# An antibody Fv against a gammaproteobacterial host attachment protein

The target was the host attachment protein from Gammaproteobacteria.

Target sequence: MSNQWIVVSDAARARLFSRDAEHKLTLVDTLKHNESEAHEGDLRTGGKGEIHDSGGSGQHQADPQTTTSEKHADIFAKQVTDRLKSGLNDDAFKELVIVADPSFLGRLRDHMDNPLRDTVRKTLDKNWAQHDQQQIEKQLDNQL

Starting Fv, numbered sequentially along each chain: VH: QVQLQESGPGLVAPSQSLSITCTVSGFSLSDYGVNWVRQPPGKGLEWLGMIGTGGDTLYNSALKSRLSISKDNSKSQVFLKMNSLHTDDTARYYCARDEKDSFGYWGQGTTLTVSS VL: DIVLTQSPASLSASVGETVTITCRASGNAKIFFAWYQQKQGKSPQLLVYSVSRLADGVPSRFSGSGSGTQYSLKINSLQPEDFGSYYCQHLFFGFATFGGGTKLEIK

Modelled complex:
Amino acid sequence: MSNQWIVVSDAARARLFSRDAEHKLTLVDTLKHNESEAHEGDLRTGGKGEIHDSGGSGQHQADPQTTTSEKHADIFAKQVTDRLKSGLNDDAFKELVIVADPSFLGRLRDHMDNPLRDTVRKTLDKNWAQHDQQQIEKQLDNQL
Amino acid sequence: QVQLQESGPGLVAPSQSLSITCTVSGFSLSDYGVNWVRQPPGKGLEWLGMIGTGGDTLYNSALKSRLSISKDNSKSQVFLKMNSLHTDDTARYYCARDEKDSFGYWGQGTTLTVSS
Amino acid sequence: DIVLTQSPASLSASVGETVTITCRASGNAKIFFAWYQQKQGKSPQLLVYSVSRLADGVPSRFSGSGSGTQYSLKINSLQPEDFGSYYCQHLFFGFATFGGGTKLEIK
Repeated sequence: MSNQWIVVSDAARARLFSRDAEHKLTLVDTLKHNESEAHEGDLRTGGKGEIHDSGGSGQHQADPQTTTSEKHADIFAKQVTDRLKSGLNDDAFKELVIVADPSFLGRLRDHMDNPLRDTVRKTLDKNWAQHDQQQIEKQLDNQL
Repeated sequence: QVQLQESGPGLVAPSQSLSITCTVSGFSLSDYGVNWVRQPPGKGLEWLGMIGTGGDTLYNSALKSRLSISKDNSKSQVFLKMNSLHTDDTARYYCARDEKDSFGYWGQGTTLTVSS
Repeated sequence: DIVLTQSPASLSASVGETVTITCRASGNAKIFFAWYQQKQGKSPQLLVYSVSRLADGVPSRFSGSGSGTQYSLKINSLQPEDFGSYYCQHLFFGFATFGGGTKLEIK
């Protein structure tokens, strides 16, 4: 078996494949972001809620920089990197190729420790999250 | 052949906004991302940010609050906007095609002078 | 957030000499390392990517090497057209950082 894993991901779904010497992909795992889990845990940022007393304070003081969408993406990026770290600890791969858009690549990077970052051979800015496995196999031959 | 060309206002007053256009040919913006880099006179290169094939952006963290990168694939154009200009923003501004492991093709650059 | 420290900042050399420019990364940069040449008044041009791969059209007198935190660009048998500025670059997950540059001047 090749020592390479291919991650194809967006902020909602990640598929992890192993790629053999003949360039065939085998699905290793699929991760999906569950909004129900995100709403219960980490979406409630900030401490004590601001009291609505403040004339207009709540809405205007809401921090648009940490939107619910950004928290979901950050939570999922951590979920993906934790799964990749588990695979690394199991010696399931020696090299990673990661396919995602730039904003999600950045979130993944922020959650990786140095040993995991050191396995990354290449990143591809491609939106393949909705491609089927055959499409991904074909496209990787052009990219790798 | 792959080409990138920047165009911008040349001279802008402090506190105003900058808009620079990168017009590309020989490739599609749906296939390649584009990076922005600036170079103050006599100084080195500074990466500003990039826009990916799908329209997502990354920014230099020191400048993120003032930068906005967007594109129009049908016009083969990428746009750099920067607000609240300072004289320190005086530089030559380049766009460059993202090769994933390098910046393989660069425009000629356009000079921005921020002067009162 | 890798910082690149490029040395020397300037270098004088004669045609025919061999020179080495170094770049130190604040962390493990691995394969994500490139070098650019910029002649006065011109745009940067890619010389080397992925540490040691020459870009198309770049003469074989240029070579890149390094791993971890130490990277070098070597120019054998300098030619008149090699004088100018050189920049190292780290590019990882879409984020780019440049070294401070090395100005290579004729002696």

All structures and effects on binding described here were computed predictions rather than measurements.

## Step 1: heavy Lys100Gln

Heavy Lys100, in CDR-H3, lay against target Leu124 and hydrogen-bonded to Gln143, with its positive charge near that of target Lys126. According to the structural model, Lys100Gln greatly increased binding, and the variant became the parent sequence.

Glutamine kept the Leu124 contact, reached target Asp125 and hydrogen-bonded to its backbone. Heavy Thr53 also engaged Asp125 more fully. The new backbone bond and relief from charge repulsion probably both contributed.

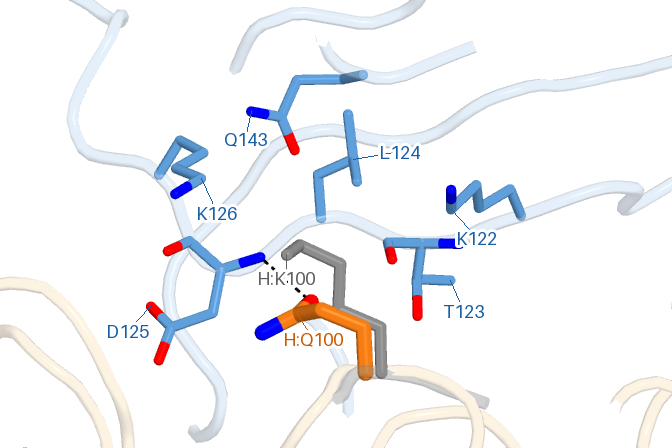
Heavy Lys100Gln beside target Leu124, Asp125, Lys126 and Gln143, with the old side chain gray, the new one orange and target residues blue. Only one of the repeated predictions is pictured each time, with dashes for its possible hydrogen bonds; the discussion ignores those that don't recur across predictions.

## Step 2: heavy Asp31Glu and light Phe95Glu

Heavy Asp31, in CDR-H1, grazed target Lys126, while light Phe95, in CDR-L3, rested on target Arg109. Predicted binding of the double mutant showed a loss relative to the parent sequence, which was retained.

Glu31 made a backbone hydrogen bond to Lys126 and Glu95 formed a salt bridge with Arg109, but light Phe92 lost target Val120. Ion pairing may not have repaid the loss of aromatic packing, although neither mutation was tested alone.

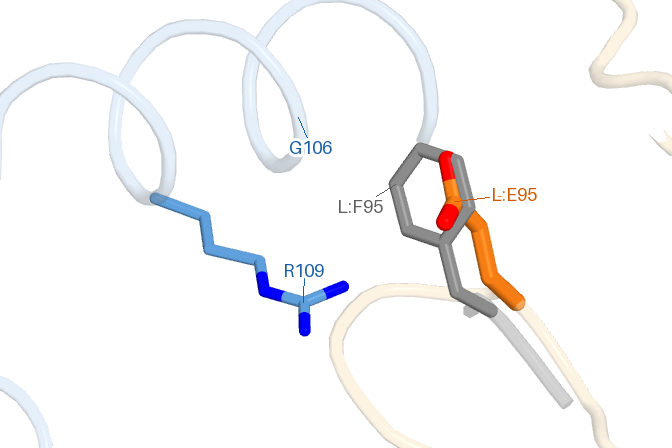
Light Phe95Glu with target Gly106 and Arg109.

## Step 3: light Phe92Glu

Light Phe92, in CDR-L3, contacted target Arg109 and Val120. In the model, Phe92Glu appeared to leave the antibody worse at binding, and it was discarded.

Glutamate only brushed target Arg117, and neighbouring light Phe93 lost target Ile98 and Met112. Despite the nearby arginines, no salt bridge formed. This position seemed to need nonpolar bulk more than a complementary charge.

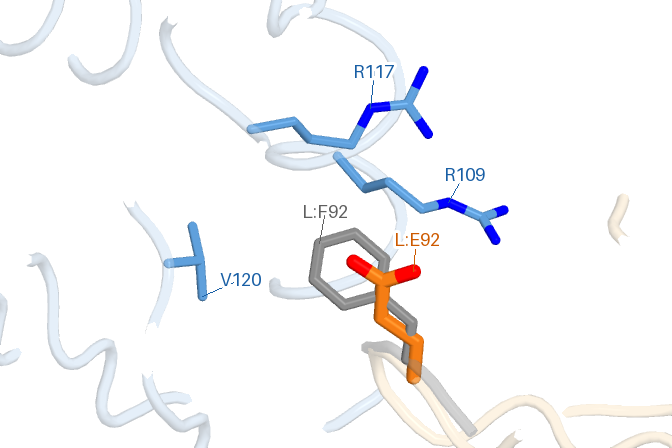
Light Phe92Glu with target Arg109, Arg117 and Val120.

## Step 4: light Phe32Pro and Phe93Leu

Light Phe32, in CDR-L1, covered target Val120 and Arg121. Light Phe93 sat among target Ile98, Leu105, Arg109, Met112, Val120 and Thr123, a largely hydrophobic pocket. The prediction for this variant was far weaker binding, so the parent sequence stood.

Pro32 made no stable contact, and Leu93 reached only Leu105 and Arg109. Leucine probably underfilled the pocket, while proline removed an aromatic surface and may have distorted its loop. Their shares of the loss could not be separated.

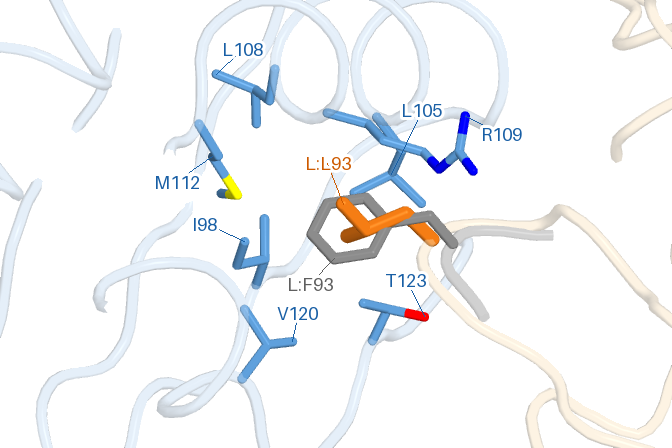
Light Phe93Leu among target Ile98, Leu105, Arg109, Met112, Val120 and Thr123.

## Step 5: heavy Leu58Ile and light Lys30Gln

Heavy Leu58, in CDR-H2, touched target Pro102. Light Lys30, in CDR-L1, lay along target Asp118 and hydrogen-bonded to its backbone. The structural model indicated that the pair increased binding, and both mutations entered the parent sequence.

Ile58 still touched Pro102, while Gln30 kept the Asp118 contacts and added a bond to the backbone of target Val120. Light Ile31, Phe32 and Phe95 gained contact with target Arg121, Lys122 and Gly106, respectively. An amide, which both donates and accepts hydrogen bonds, plausibly suited this exposed backbone, but Ile58 may also have helped.

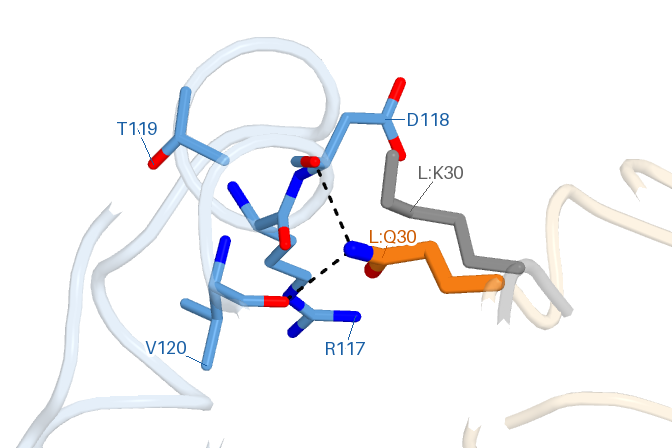
Light Lys30Gln beside target Arg117 through Val120.

## Step 6: heavy Gln100Ile and light Phe95Ile

Heavy Gln100 contacted target Asp125 and bonded to its backbone, and light Phe95 lay over target Gly106 and Arg109. When binding was modelled, the result was a large loss relative to the parent sequence, and neither mutation was kept.

The antibody could not be placed reliably on the target, so no new contacts could be assigned. Isoleucine has neither an amide nor an aromatic ring, and either absence might have mattered.

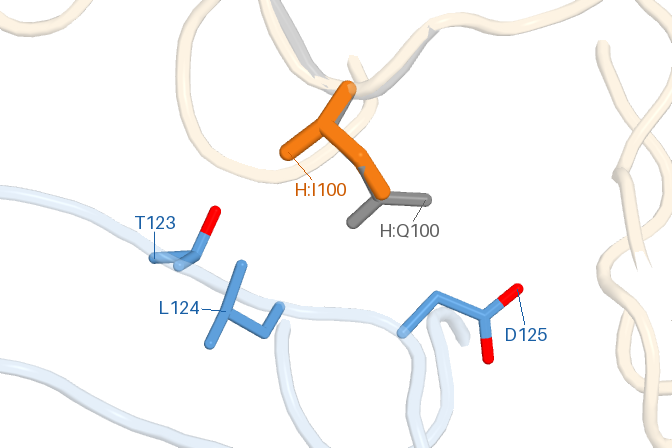
Heavy Gln100Ile, overlaid on the parent sequence's pose, with target Thr123, Leu124 and Asp125.

## Step 7: heavy Asp31Ser

Heavy Asp31 had only a glancing contact with target Lys126. In the model, Asp31Ser appeared to leave binding no better or worse, and the parent sequence was unchanged.

Serine had no lasting partner, and light Ile31 and Phe32 lost their respective contacts with target Arg121 and Lys122. Neither those contacts nor the aspartate seemed to contribute much.

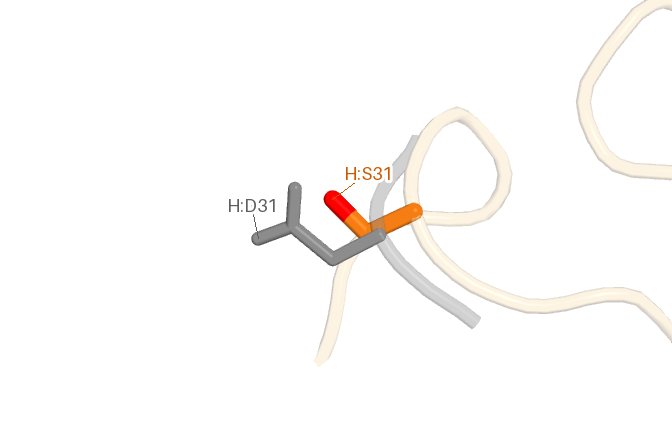
Heavy Asp31Ser, with no target residue near enough to be drawn.

## Step 8: light Phe32Ser and Phe93Leu

Light Phe32 spanned target Val120 to Lys122, and light Phe93 filled the hydrophobic pocket. This variant was predicted to bind far worse and was set aside.

Ser32 made no persistent contact, Leu93 again reached only target Leu105 and Arg109, and light Gln30 lost its hold on target Asp118 and Val120. A large loss without proline suggested that the missing rings mattered in themselves, although it did not show which mattered more.

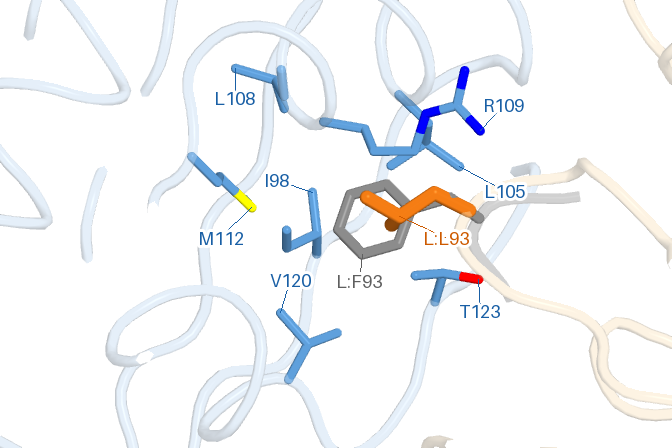
Light Phe93Leu with target Leu105, Arg109, Met112 and their neighbours.

## Step 9: light Asn28Gly

Light Asn28, in CDR-L1, made marginal contact with target Asp118. According to the structural model, Asn28Gly decreased binding, so asparagine stayed.

Glycine did not engage the target, and light Gln30 lost its bonds to the backbone of target Asp118 and Val120. Added flexibility may have loosened the loop, which would explain why a residue with so little direct contact mattered.

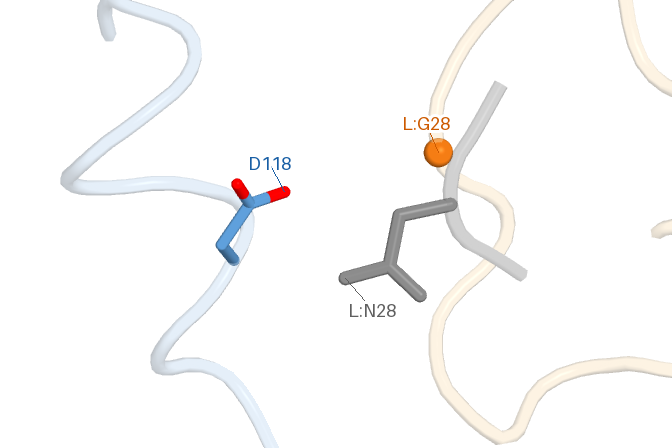
Light Asn28Gly near target Asp118.

## Step 10: heavy Gln100Tyr and light Gln30Lys

Both glutamines bonded to target backbone, heavy Gln100 at Asp125 and light Gln30 at Asp118 and Val120. Computed binding of the variant fell below that of the parent sequence, and both glutamines were retained.

Tyr100 lay along target Leu124 to Lys126 and hydrogen-bonded to Lys126, but lacked the Asp125 backbone bond. Lys30 gave up the Val120 bond, and light Phe32 and Phe92 also lost contacts. Tyrosine's broader coverage apparently did not compensate, though the loss could not be assigned to either mutation.

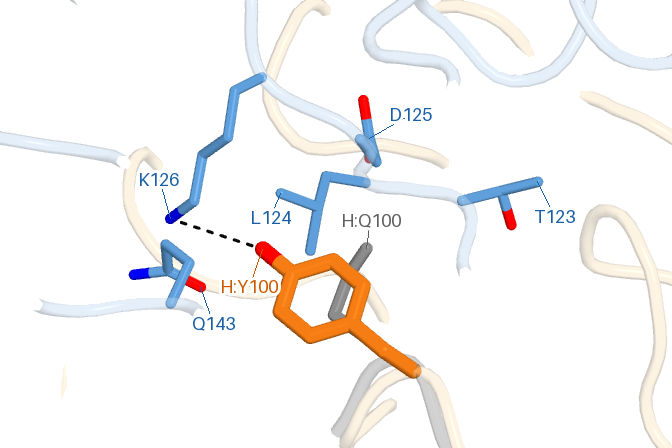
Heavy Gln100Tyr with target Leu124, Asp125, Lys126 and Gln143.

## Step 11: heavy Thr53Arg

Heavy Thr53, in CDR-H2, sat against target Asp125 and hydrogen-bonded to it through both backbone and side chain. In the model, Thr53Arg left binding about the same, and it was not adopted.

Arginine kept the backbone bond, formed salt bridges with target Asp101 and Asp125, bonded to the backbone of Lys126 and reached Asn127. These richer contacts did not explain the neutral result. The cost of desolvating and ordering a long, charged side chain may have offset them.

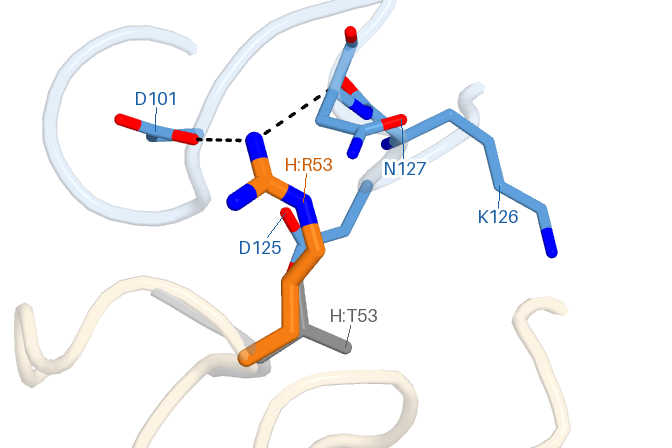
Heavy Thr53Arg with target Asp101, Asp125, Lys126 and Asn127.

## Step 12: heavy Asp56Ser and Thr57Ala

In CDR-H2, heavy Asp56 contacted target Asp101 to Ser103 and bonded to the Ser103 backbone, with its carboxylate near that of Asp101. Heavy Thr57 skimmed Ser103. The prediction here was better binding, and both mutations joined the parent sequence.

Ser56 kept the backbone bond and hydrogen-bonded to Asp101, while Ala57 remained peripheral. Light Ile31 and Phe32 shed some contacts. Exchanging repulsion for a hydrogen bond was a plausible reason for the gain, but a contribution from Ala57 could not be excluded.

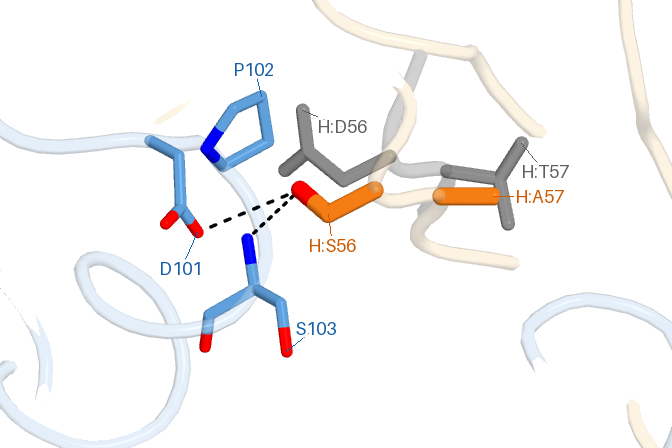
Heavy Asp56Ser and Thr57Ala with target Asp101, Pro102 and Ser103.

## Step 13: light Phe93Leu and Phe95Val

Light Phe93 occupied the pocket, and light Phe95 covered target Gly106 and Arg109. According to the structural model, the pair greatly decreased binding, and it was rejected.

Leu93 contacted only Arg109, which Val95 scarcely reached. Contacts gained by heavy Gln100 and light Phe32 evidently did not make up for this. The smaller aliphatic side chains probably left too much of the pocket and helix uncovered.

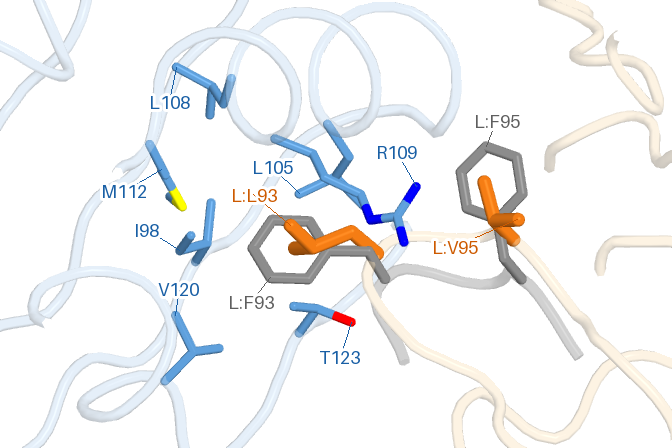
Light Phe93Leu and Phe95Val with target Ile98, Leu105, Arg109 and Met112.

## Step 14: heavy Gly52Phe and light Phe32Leu

Heavy Gly52, in CDR-H2, lay just within reach of target Pro102 and Asp125, and light Phe32 rested on target Arg121. Modelled binding showed a large loss against the parent sequence, which remained in place.

No dependable arrangement of the complex emerged, so contacts offered no explanation. A ring may not have fitted in glycine's space, and leucine may have substituted poorly against Arg121.

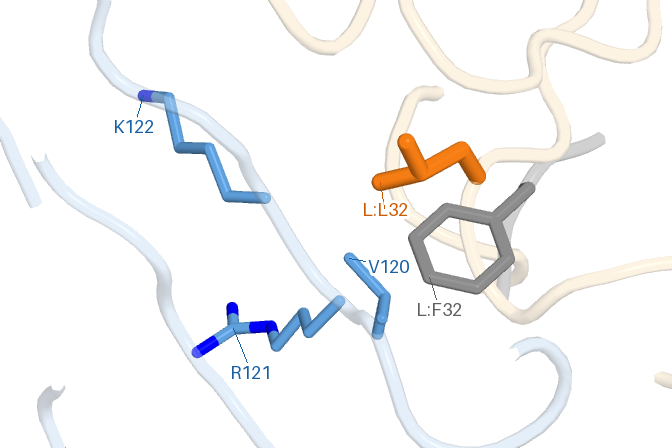
Light Phe32Leu with target Val120, Arg121 and Lys122.

## Step 15: heavy Gly55Ser and light Ile31Leu

Heavy Gly55, in CDR-H2, had no regular target partner, and light Ile31, in CDR-L1, grazed target Arg121. In the model, the pair appeared to make binding neither better nor worse, and it was not carried forward.

Neither new residue held a contact, while heavy Ser56 shifted its packing from target Ser103 to Asp101. Both positions were probably peripheral enough to tolerate modest changes.

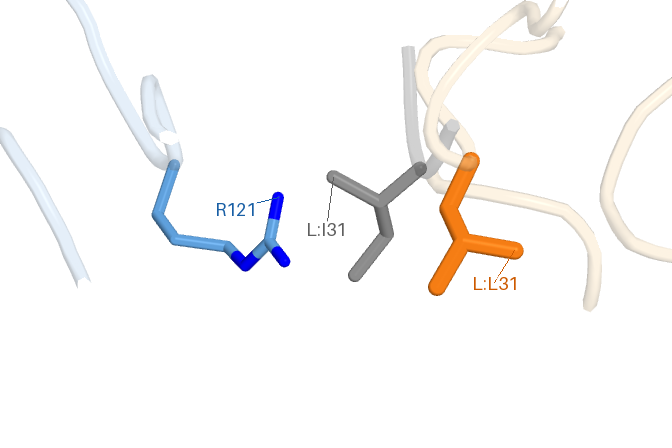
Light Ile31Leu near target Arg121.

## Step 16: heavy Ser56Tyr and Gln100Lys

Heavy Ser56 hydrogen-bonded to target Asp101 and the Ser103 backbone. Heavy Gln100 touched target Leu124 and bonded to the Asp125 backbone. This variant was predicted to bind far worse, and the parent sequence was kept.

Tyr56 leaned on Asp101 and Ser103, and Lys100 on Leu124, but the hydrogen bonds were gone. Lysine had already compared poorly with glutamine in step 1 and likely explained part of the loss. Tyrosine's share remained unknown.

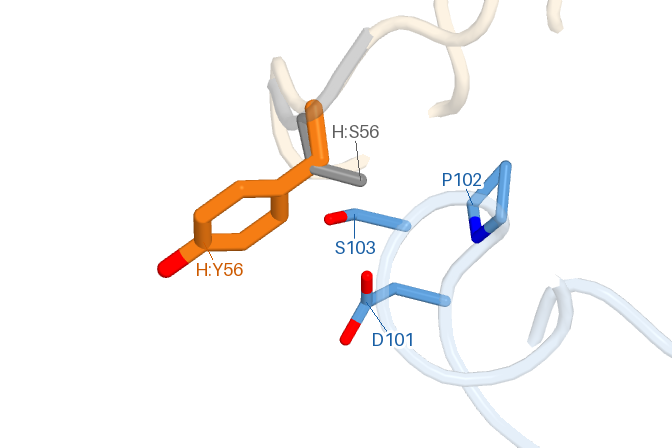
Heavy Ser56Tyr with target Asp101, Pro102 and Ser103.

## The resulting design

The best design carried heavy Asp56Ser, Thr57Ala, Leu58Ile and Lys100Gln, together with light Lys30Gln. It was predicted to bind far better than the starting Fv, through a confidently modelled interface.

Final sequence: VH: QVQLQESGPGLVAPSQSLSITCTVSGFSLSDYGVNWVRQPPGKGLEWLGMIGTGGSAIYNSALKSRLSISKDNSKSQVFLKMNSLHTDDTARYYCARDEQDSFGYWGQGTTLTVSS VL: DIVLTQSPASLSASVGETVTITCRASGNAQIFFAWYQQKQGKSPQLLVYSVSRLADGVPSRFSGSGSGTQYSLKINSLQPEDFGSYYCQHLFFGFATFGGGTKLEIK

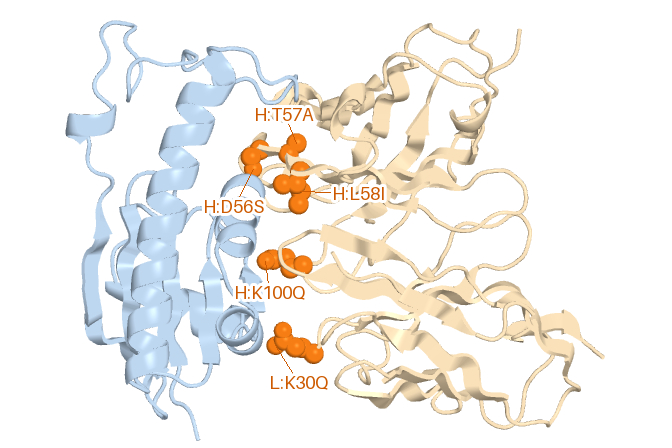
The whole final complex, with the target pale blue, the antibody pale orange and the mutated side chains as orange spheres.

## What the predictions favored

The predictions favored an aromatic light-chain core: Phe93 in the target's hydrophobic pocket, Phe92 and Phe95 around target Arg109, and Phe32 against target Arg121. Every variant lacking any of these rings fared worse, although only Phe92 was changed alone.

Around that core, they favored neutral hydrogen-bonding side chains. Heavy Gln100 and Thr53 engaged target Asp125, light Gln30 met the target backbone at Asp118 and Val120 with apparent support from light Asn28, and heavy Ser56 paired with target Asp101. Of the adopted mutations, only Lys100Gln was shown to help by itself. Heavy Met50 and Ile58 supplied nonpolar cover for target Pro102.

The predictions argued against like charges beside target Lys126 or Asp101, acidic or smaller replacements for the rings, glycine at light position 28 and, less certainly, bulk at heavy position 52. Neither variant that added salt bridges improved predicted binding, so this charged surface seemed better served by aromatic packing and neutral hydrogen bonds to its backbone.